A proline in a surface loop stood out in the site studied on haloacid dehalogenase from Burkholderiales: its ring lay against phenylalanines from both helix 2 and helix 3 of a 93-residue minibinder. All structures and outcomes described here were predicted by computation, and none was measured.

Target sequence: MAITRQCLSDQRVAEMVGIPERGLPPWRAAPWRYIIDLDGTLIRNGAALPGAAALLEALQGRYAIVSNNSTDTSVGLSRKLRRMGLAVAPAQLVLAGEMTVNWLRRTSPDAHVLLLGSPALRRYAQRMGCRLVEQDPDVVLLARDPHFDYRKLSLAVNALRAGARLVVSNPDLSHPGDNGTCVPETGTLLAALTACAEVRPECIIGKPAAGLFREGLRRLQAGPAQALMIGDNPATDAAGAVSLGMSFLLLGTEPGAEAQTPAQLLNTWCSGRQALPFRINTV

Starting binder: RRIRSRFRSRMSSKDIRQLEQFLFFLRYLKTQDDSRTARMFIEVILFYFLRYYGFNDDEVEEFLEFLRDNPDLSYDELIDRFEELIRRLKRGR

Co-folded model of the target and the binder:
């Protein structure tokens, strides 16, 4: 066996993993629909990336934004995005926090819920009819809780040890903060709970799991074969999208990205000078 | 102009952190008892790292060949082997 430091060809890798190739249609062609990541794709550090507004305008009526954000509500995030110059309606935002609350309302409408999350998500859950309690919950709902503390850890652990179910908005362990700091995420809180209570989540709604993608497709009235995921994170965006039969387009500063910004993507698509990348993660 | 040297495209600390966060998610997938789904996710992620970042890594190539040659791995063995790969990639930085 002569295993050397040779690179695998794109074709060889595709054959090994069994991912079918599929041509990428023009971004404006009907009936195509778009699932678009938010952080790192359309915005960064509280500001819109170049061309984000123009891209969303060009795709108006044909996109949904999916995000593992479990801290904001769609109404609140829509207002934040408007202040960045992005006209995105709440109905176009599929957020892990809200979708976890919605999932719980559908599957367990009478459950008493211990919610670990932001004040905004708590208000959303109350508005949706969740019965929020601290004592004897049926379910612990864990999202990103910026006010997480030892008391909340103790409440959740003891509820889980007493038999409460565990549902989680997203698996992210951290995200980058200012000056290279690490901001702990929902997954870090989850690790603390599971280390002590020895339970596993019944579900995790956020990417790369299917839930956000399926909800985005539902809102767009599209099947996965008619949809393109645009994102900057292979481990969540590509893995989730491709597992459902969607095409994926990588956007970002990495060497293999199709474009670094929405503006560059639009220039490529609108100019017609570069053939669309039929080779992008197509099935 | 694309980066052409595969030796300059080694996985970054960011890339390894992404794989580690995904390993955490895979531990969740064990509750679904679905090693086929976990395998597909691992393969897609590694395919994108090989293809789009242009790096060459014999250990990733060997791992993908191992997966193809062993379609009936238990979930626990699949996860243990993926974690071992991540450790080796960290040492090779």
């Amino acid at each position: 066996m002569a295993i050397t430091r040779q690179c695998l060809s794109d074709q060889r890798v595709a054959e090994m993993v069994g991912i079918p190739e599929r041509g990428l249609p023009p971004w404006r062609a009907a009936p195509w629909r778009y699932i678009i990541d938010l952080d790192g794709t359309l915005i960064r550090n509280g500001a819109a990336l170049p061309g984000a507004a123009a891209l969303l305008e060009a795709l108006q009526g044909r996109y949904a934004i999916v995000s593992n954000n479990s801290t904001d509500t769609s109404v609140g995030l829509s207002r934040k995005l408007r202040r960045m110059g992005l006209a995105v309606a709440p109905a176009q935002l599929v957020l892990a926090g809200e979708m976890t609350v919605n999932w719980l309302r559908r599957t367990s409408p009478d459950a008493h819920v211990l919610l670990l999350g932001s004040p905004a998500l708590r208000r959303y859950a109350q508005r949706m009819g969740c019965r929020l309690v601290e004592q004897d919950p049926d379910v612990v709902l864990l999202a990103r809780d910026p006010h997480f503390d030892y008391r909340k850890l103790s409440l959740a652990v003891n509820a889980l040890r007493a038999g409460a179910r565990l549902v989680v908005s997203n698996p992210d362990l951290s995200h980058p903060g200012d000056n290279g700091t690490c901001v702990p995420e929902t997954g870090t809180l989850l690790a603390a709970l599971t280390a002590c209570a020895e339970v596993r989540p019944e579900c995790i709604i956020g990417k790369p799991a299917a839930g956000l993608f399926r909800e985005g497709l539902r809102r767009l009235q599209a099947g996965p074969a008619q949809a393109l995921m645009i994102g900057d994170n292979p481990a969540t965006d590509a893995a989730g999208a491709v597992s459902l039969g969607m095409s994926f387009l990588l956007l970002g500063t990495e060497p293999g990205a199709e474009a670094q910004t929405p503006a560059q993507l639009l220039n490529t698509w609108c100019s017609g000078r570069q053939a669309l990348p039929f080779r992008i993660n197509t099935v | 102009r694309r980066i052409r040297s595969r030796f300059r495209s080694r996985m970054s600390s960011k890339d390894i952190r992404q794989l580690e966060q995904f390993l955490f998610f895979l531990r969740y997938l064990k509750t679904q008892d679905d090693s086929r789904t976990a395998r597909m996710f691992i393969e897609v992620i590694l395919f994108y790292f090989l293809r789009y970042y242009g790096f060459n890594d014999d250990e990733v190539e060997e791992f993908l060949e191992f997966l193809r040659d062993n379609p009936d791995l238990s979930y626990d063995e699949l996860i243990d082997r993926f974690e071992e790969l991540i450790r080796r990639l960290k040492r090779g930085r």

That proline was target Pro208. Binder helix 2 extended from it toward target Leu173 and Leu190, while helix 3 covered a largely nonpolar surface around target Ala238 and Ala239. Each step made swaps in the binder and was compared with the baseline, the best design up to that point.

The first step, p.Phe22Asn + p.Tyr48Leu, replaced a ring resting on target Pro208 and another lying against target Pro234, Ala238 and Phe248. The pair seemed to diminish predicted affinity greatly, and the starting design remained the baseline. The variant could not be placed reliably on the target, so its contacts were unknown. Losing aromatic surface from both helices was a plausible cause, though neither swap could be blamed alone.

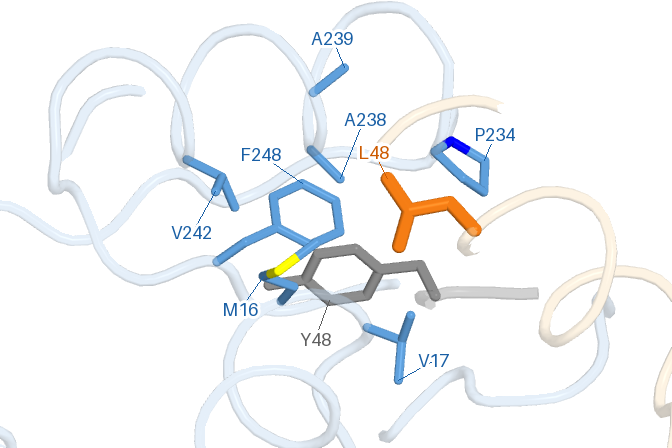
The p.Tyr48Leu swap, with the old side chain in gray, the new one in orange, and target residues including Pro234, Ala238 and Phe248 in blue. Only one of the repeated predictions is pictured each time, with dashes for its possible hydrogen bonds; the text counts only contacts that most of the models share.

In p.Glu65Phe + p.Arg68Gln, on helix 4, the glutamate had touched target Met16 and the arginine had lacked a stable partner. Against the baseline, predicted binding was about equivalent, and the pair was dropped. Binder Phe65 reached target Leu8 and Met16, and binder Gln68 hydrogen-bonded to the backbone of that methionine. As the binder moved, its Val44 left target Ala239, so gains at the edge may have been offset centrally.

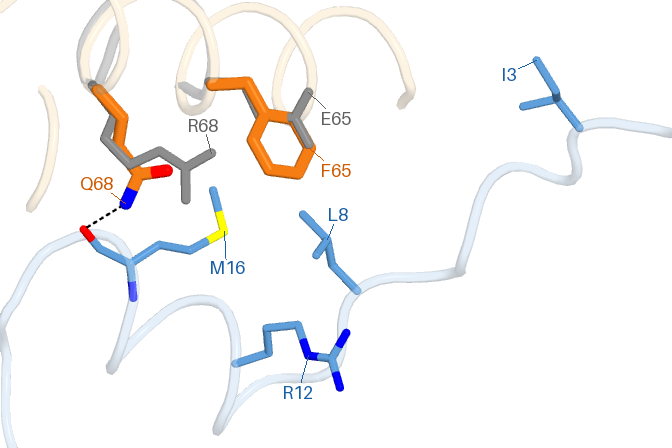
The p.Glu65Phe + p.Arg68Gln swaps beside target Leu8, Arg12 and Met16.

Next, p.Phe41Met + p.Phe47Tyr altered helix 3, where the first ring had met target Pro208, Ala239 and Ser243, and the second target Val13, Ala14 and Val17. Owing to these swaps, the modelled complex strengthened greatly, and the variant became the baseline. Binder Met41 kept the same partners in a shifted complex, while Tyr47 lay against target Val13 and Ile19. Flexible methionine may have fitted better than a rigid ring, or tyrosine may have suited a partly exposed edge; their effects were not separated.

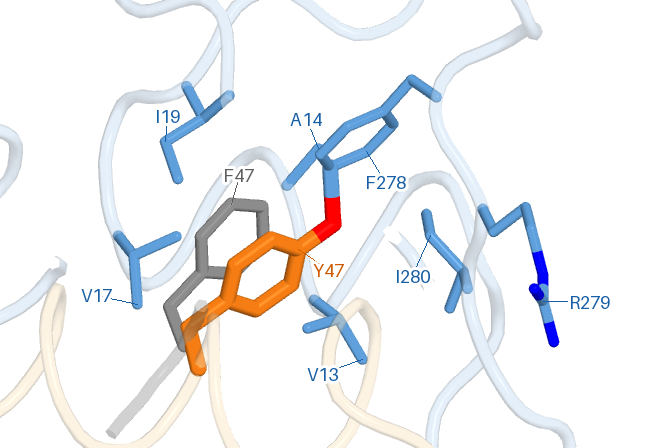
The p.Phe47Tyr swap beside target Val13, Ala14, Val17 and Ile19.

The step p.Leu29Gln + p.Leu64Ile changed a loop leucine resting on target Ile204 and a helix 4 leucine that grazed target Met16. Its predicted affinity, set against the baseline, came out about even, and both leucines stayed. Binder Gln29 made a backbone hydrogen bond with target Arg200, and Ile64 settled against target Met16. These contacts may have merely compensated for the lost nonpolar one.

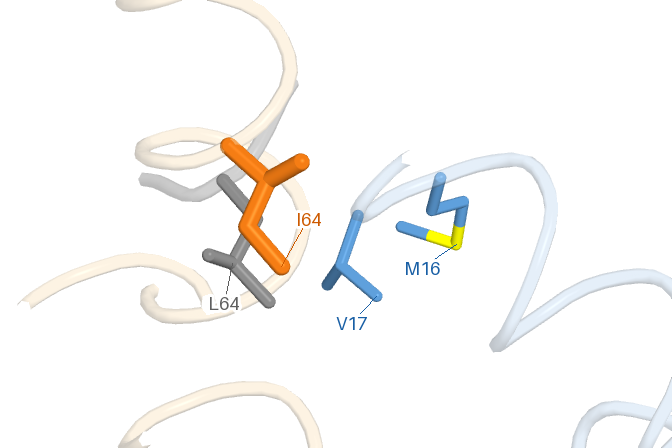
The p.Leu64Ile swap beside target Met16 and Val17.

With p.Lys30Tyr + p.Met41His, the binder exchanged a lysine that brushed target Arg200 and the methionine lying on target Pro208, Ala239 and Ser243. For the complex, this was predicted to be a strongly affinity-reducing change, and it was discarded. No dependable bound arrangement emerged. Burying polar histidine on a mostly nonpolar patch could have been costly, although a contribution from the tyrosine could not be excluded.

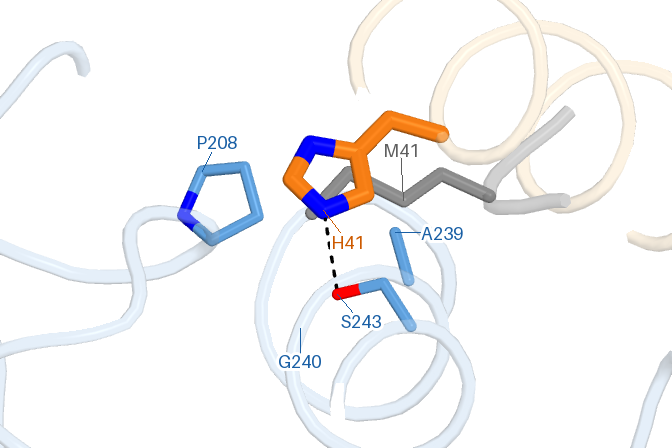
The p.Met41His swap beside target Pro208, Ala239, Gly240 and Ser243.

In p.Arg6Met + p.Phe25Trp, the helix 1 arginine had made no lasting contact, whereas the helix 2 phenylalanine had sat among target Pro171, Ile204, Pro208 and Ala209. This variant's computed binding was on par with that of the baseline, which was retained. Binder Trp25 kept those neighbours and Met6 stayed free, but binder Gln21 lost its hydrogen bond to the backbone of target Leu173. The site apparently accepted a larger ring, with some rearrangement and no net benefit.

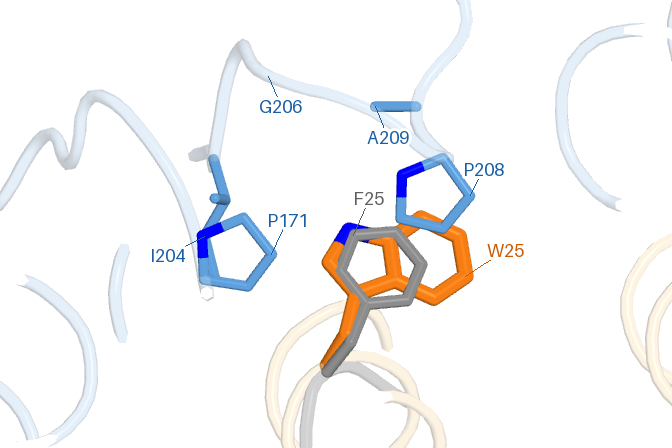
The p.Phe25Trp swap among target Pro171, Ile204, Pro208 and Ala209.

The step p.Tyr28Met + p.Glu62Arg replaced a helix 2 tyrosine, which had touched target Leu190, Thr194 and Pro201 and hydrogen-bonded to the threonine, and a helix 4 glutamate without a regular partner. The pair seemed to enhance predicted affinity and was carried forward. Binder Met28 retained target Leu190 and Pro201 without the hydrogen bond, and Arg62 remained unengaged. Methionine may have adapted more easily to this nonpolar surface, but the charge reversal could also have acted indirectly.

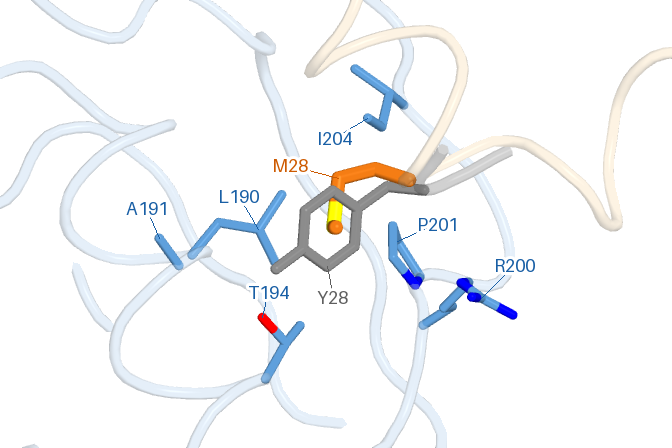
The p.Tyr28Met swap beside target Leu190, Thr194 and Pro201.

Neither residue replaced in p.Arg51Phe + p.Asp69Arg, on helices 3 and 4, had consistently touched the target in this baseline. The comparison gave roughly equivalent predicted binding, so neither swap was kept. The new side chains found no steady partners either, suggesting that an added ring offered little without a surface to cover.

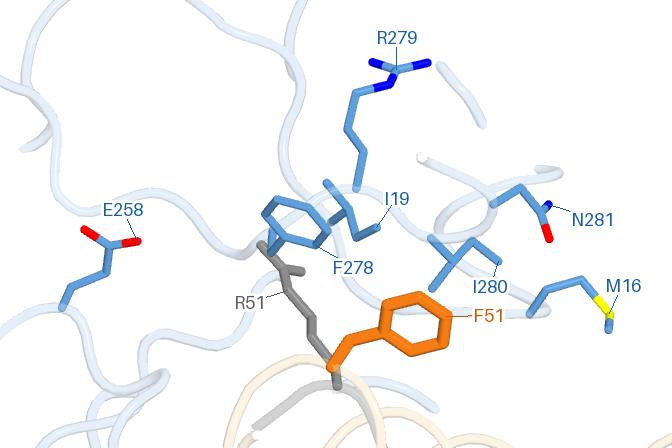
The p.Arg51Phe swap, shown with target Met16, Phe278 and Ile280.

The swaps p.Tyr47Ala + p.Tyr52Arg concerned helix 3, where the first tyrosine now lay on target Met16 and Ile280, and the second on target Leu250, Gly256 and Ala257. With both replaced, the modelled complex held about as well as before, and the baseline stood. Binder Ala47 lost contact, Arg52 moved against target Glu254 and Pro255, and binder Asp15 drew away from that glutamate. Either the rings contributed little, or a better charge balance made up for their loss.

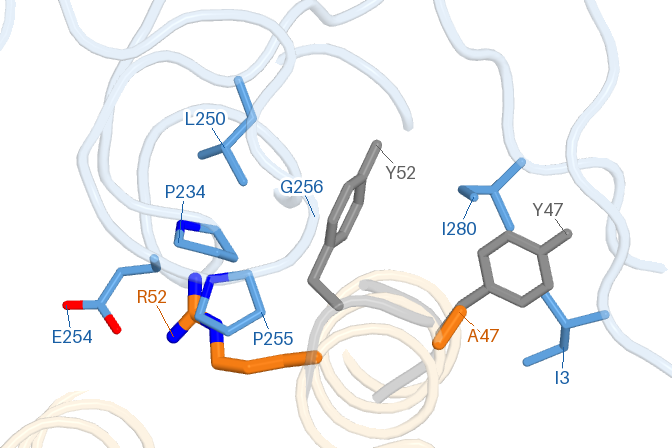
The p.Tyr47Ala + p.Tyr52Arg swaps with target Leu250, Glu254, Pro255 and Ile280.

In p.Phe25Met + p.Leu29Ala, the ring had occupied the patch of target Pro171, Ile204, Pro208 and Ala209, and the leucine had covered target Cys203 and Ile204. The variant's predicted affinity came out far behind the baseline's, and it was set aside. Binder Met25 touched target Pro171, Pro208 and Ala235, Ala29 had no stable contact, and binder Phe22 slipped off target Pro208. Since position 29 had earlier tolerated glutamine, the missing ring was the likelier cause, although withdrawing both side chains from target Ile204 may have mattered.

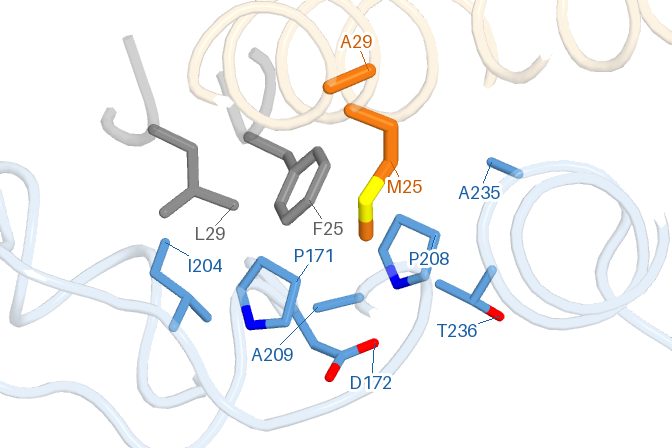
The p.Phe25Met + p.Leu29Ala swaps with target Pro171, Ile204, Pro208 and Ala235.

On helix 1, p.Ile3Arg + p.Arg6Pro replaced an unengaged isoleucine and an arginine that by then leaned on target Pro255. The change was predicted to be essentially affinity-neutral and was not adopted. Binder Arg3 only skimmed target Leu8, Ser9 and Asp10, and binder Pro6 had no lasting partner. Tolerance of proline, which usually disrupts helices, suggested that this segment contributed little.

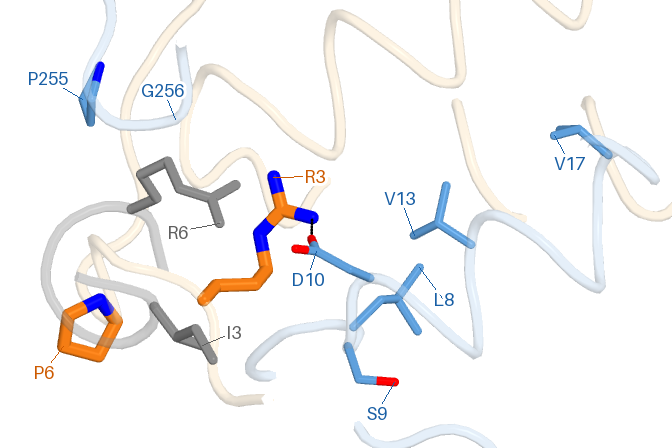
The p.Ile3Arg + p.Arg6Pro swaps with target Leu8, Ser9, Asp10 and Pro255.

The step p.Phe22Tyr + p.Asp69Thr added a hydroxyl to a ring on target Pro208 and replaced an aspartate outside the interface. Binding of this variant was computed to be weaker than that of the baseline, which stayed in place. Binder Tyr22 still met the proline and Thr69 remained free, so the contacts did not explain the decline. Because position 69 had tolerated arginine, the cost of partly burying the hydroxyl was a reasonable but unproven explanation.

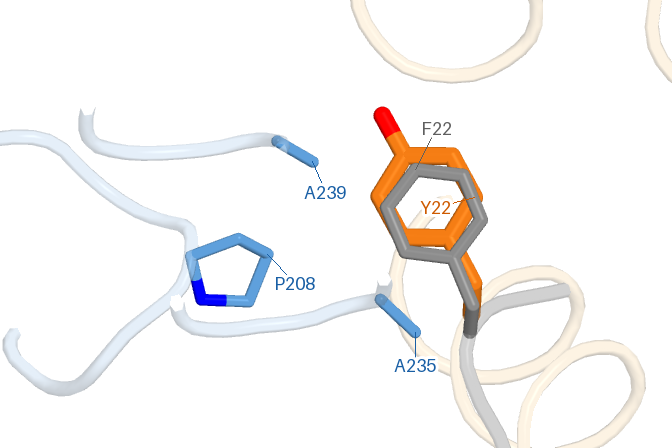
The p.Phe22Tyr swap beside target Pro208, Ala235 and Ala239.

In p.Arg36Tyr + p.Arg51Met, both helix 3 arginines had lacked persistent contacts. The pair seemed to leave predicted affinity intact and was not carried forward. Binder Tyr36 stayed free, while Met51 reached target Leu8 and Asp10, and binder Val44 lost target Ala239. Peripheral contact may again have been traded for central packing.

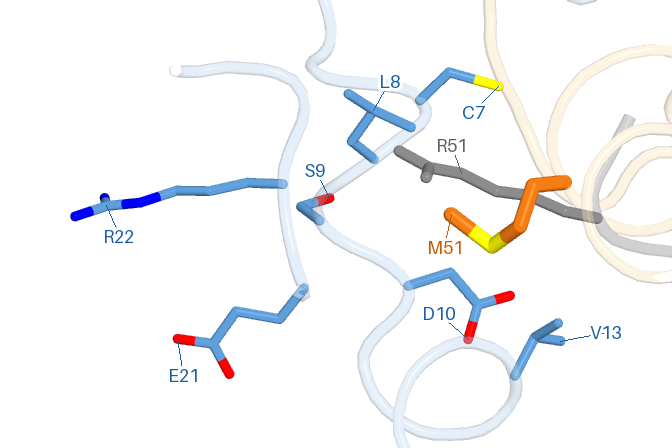
The p.Arg51Met swap beside target Leu8, Asp10 and Val13.

The swaps p.Leu29Gln + p.Arg68Glu replaced the leucine on target Cys203 and Ile204 and an arginine just reaching target Leu8. Versus the baseline, expected binding was about equivalent, and the baseline was kept. Binder Glu68 formed a salt bridge with target Arg12 and touched target Met16, while Gln29 only grazed target Ile204. Exposed salt bridges compete with water, and any gain here may have been cancelled by looser packing.

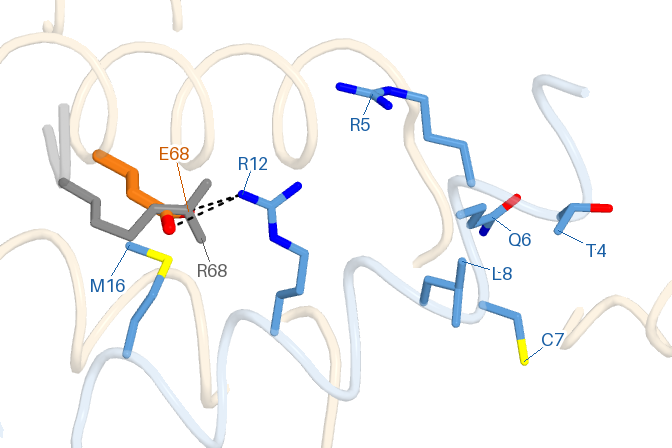
The p.Arg68Glu swap beside target Leu8, Arg12 and Met16.

The best design overall therefore carried p.Tyr28Met + p.Phe41Met + p.Phe47Tyr + p.Glu62Arg. It was predicted to bind far better than the starting binder, with a confidently modelled interface.

Final binder: RRIRSRFRSRMSSKDIRQLEQFLFFLRMLKTQDDSRTARMMIEVILYYFLRYYGFNDDEVERFLEFLRDNPDLSYDELIDRFEELIRRLKRGR

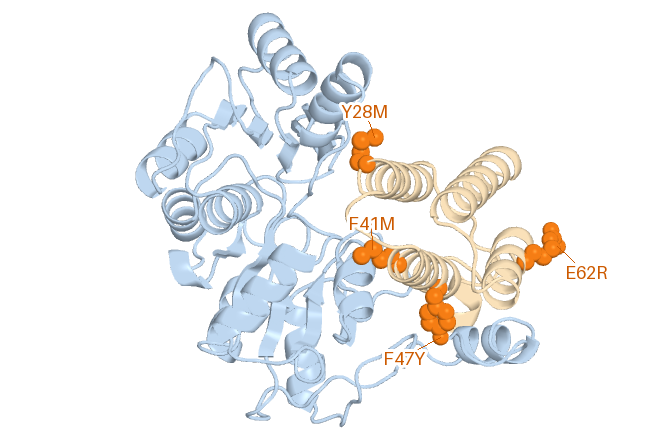
The whole final complex, with the target in pale blue, the binder in pale orange, and side chains that differ from the start as orange spheres.

The predictions favored a binder that covered the nonpolar surface around target Pro208 with helices 2 and 3. On the binder, this meant phenylalanine at position 22, an aromatic ring at 25, and flexible, nonpolar methionine at 28 and 41. Binder Tyr48 was best retained against target Pro234, Ala238 and Phe248, while binder Gln21, Phe24, Val44 and Ile45 supplied further contacts but were never varied. Because swaps came in pairs, each preference remained an inference. The variants to avoid were those that put more polar groups at binder positions 22 or 41, or removed the rings at 25 or 48. Binder positions 47 and 52 and helix 1 were more permissive, and extra target contacts from position 51 or helix 4, even a salt bridge, brought no clear predicted gain.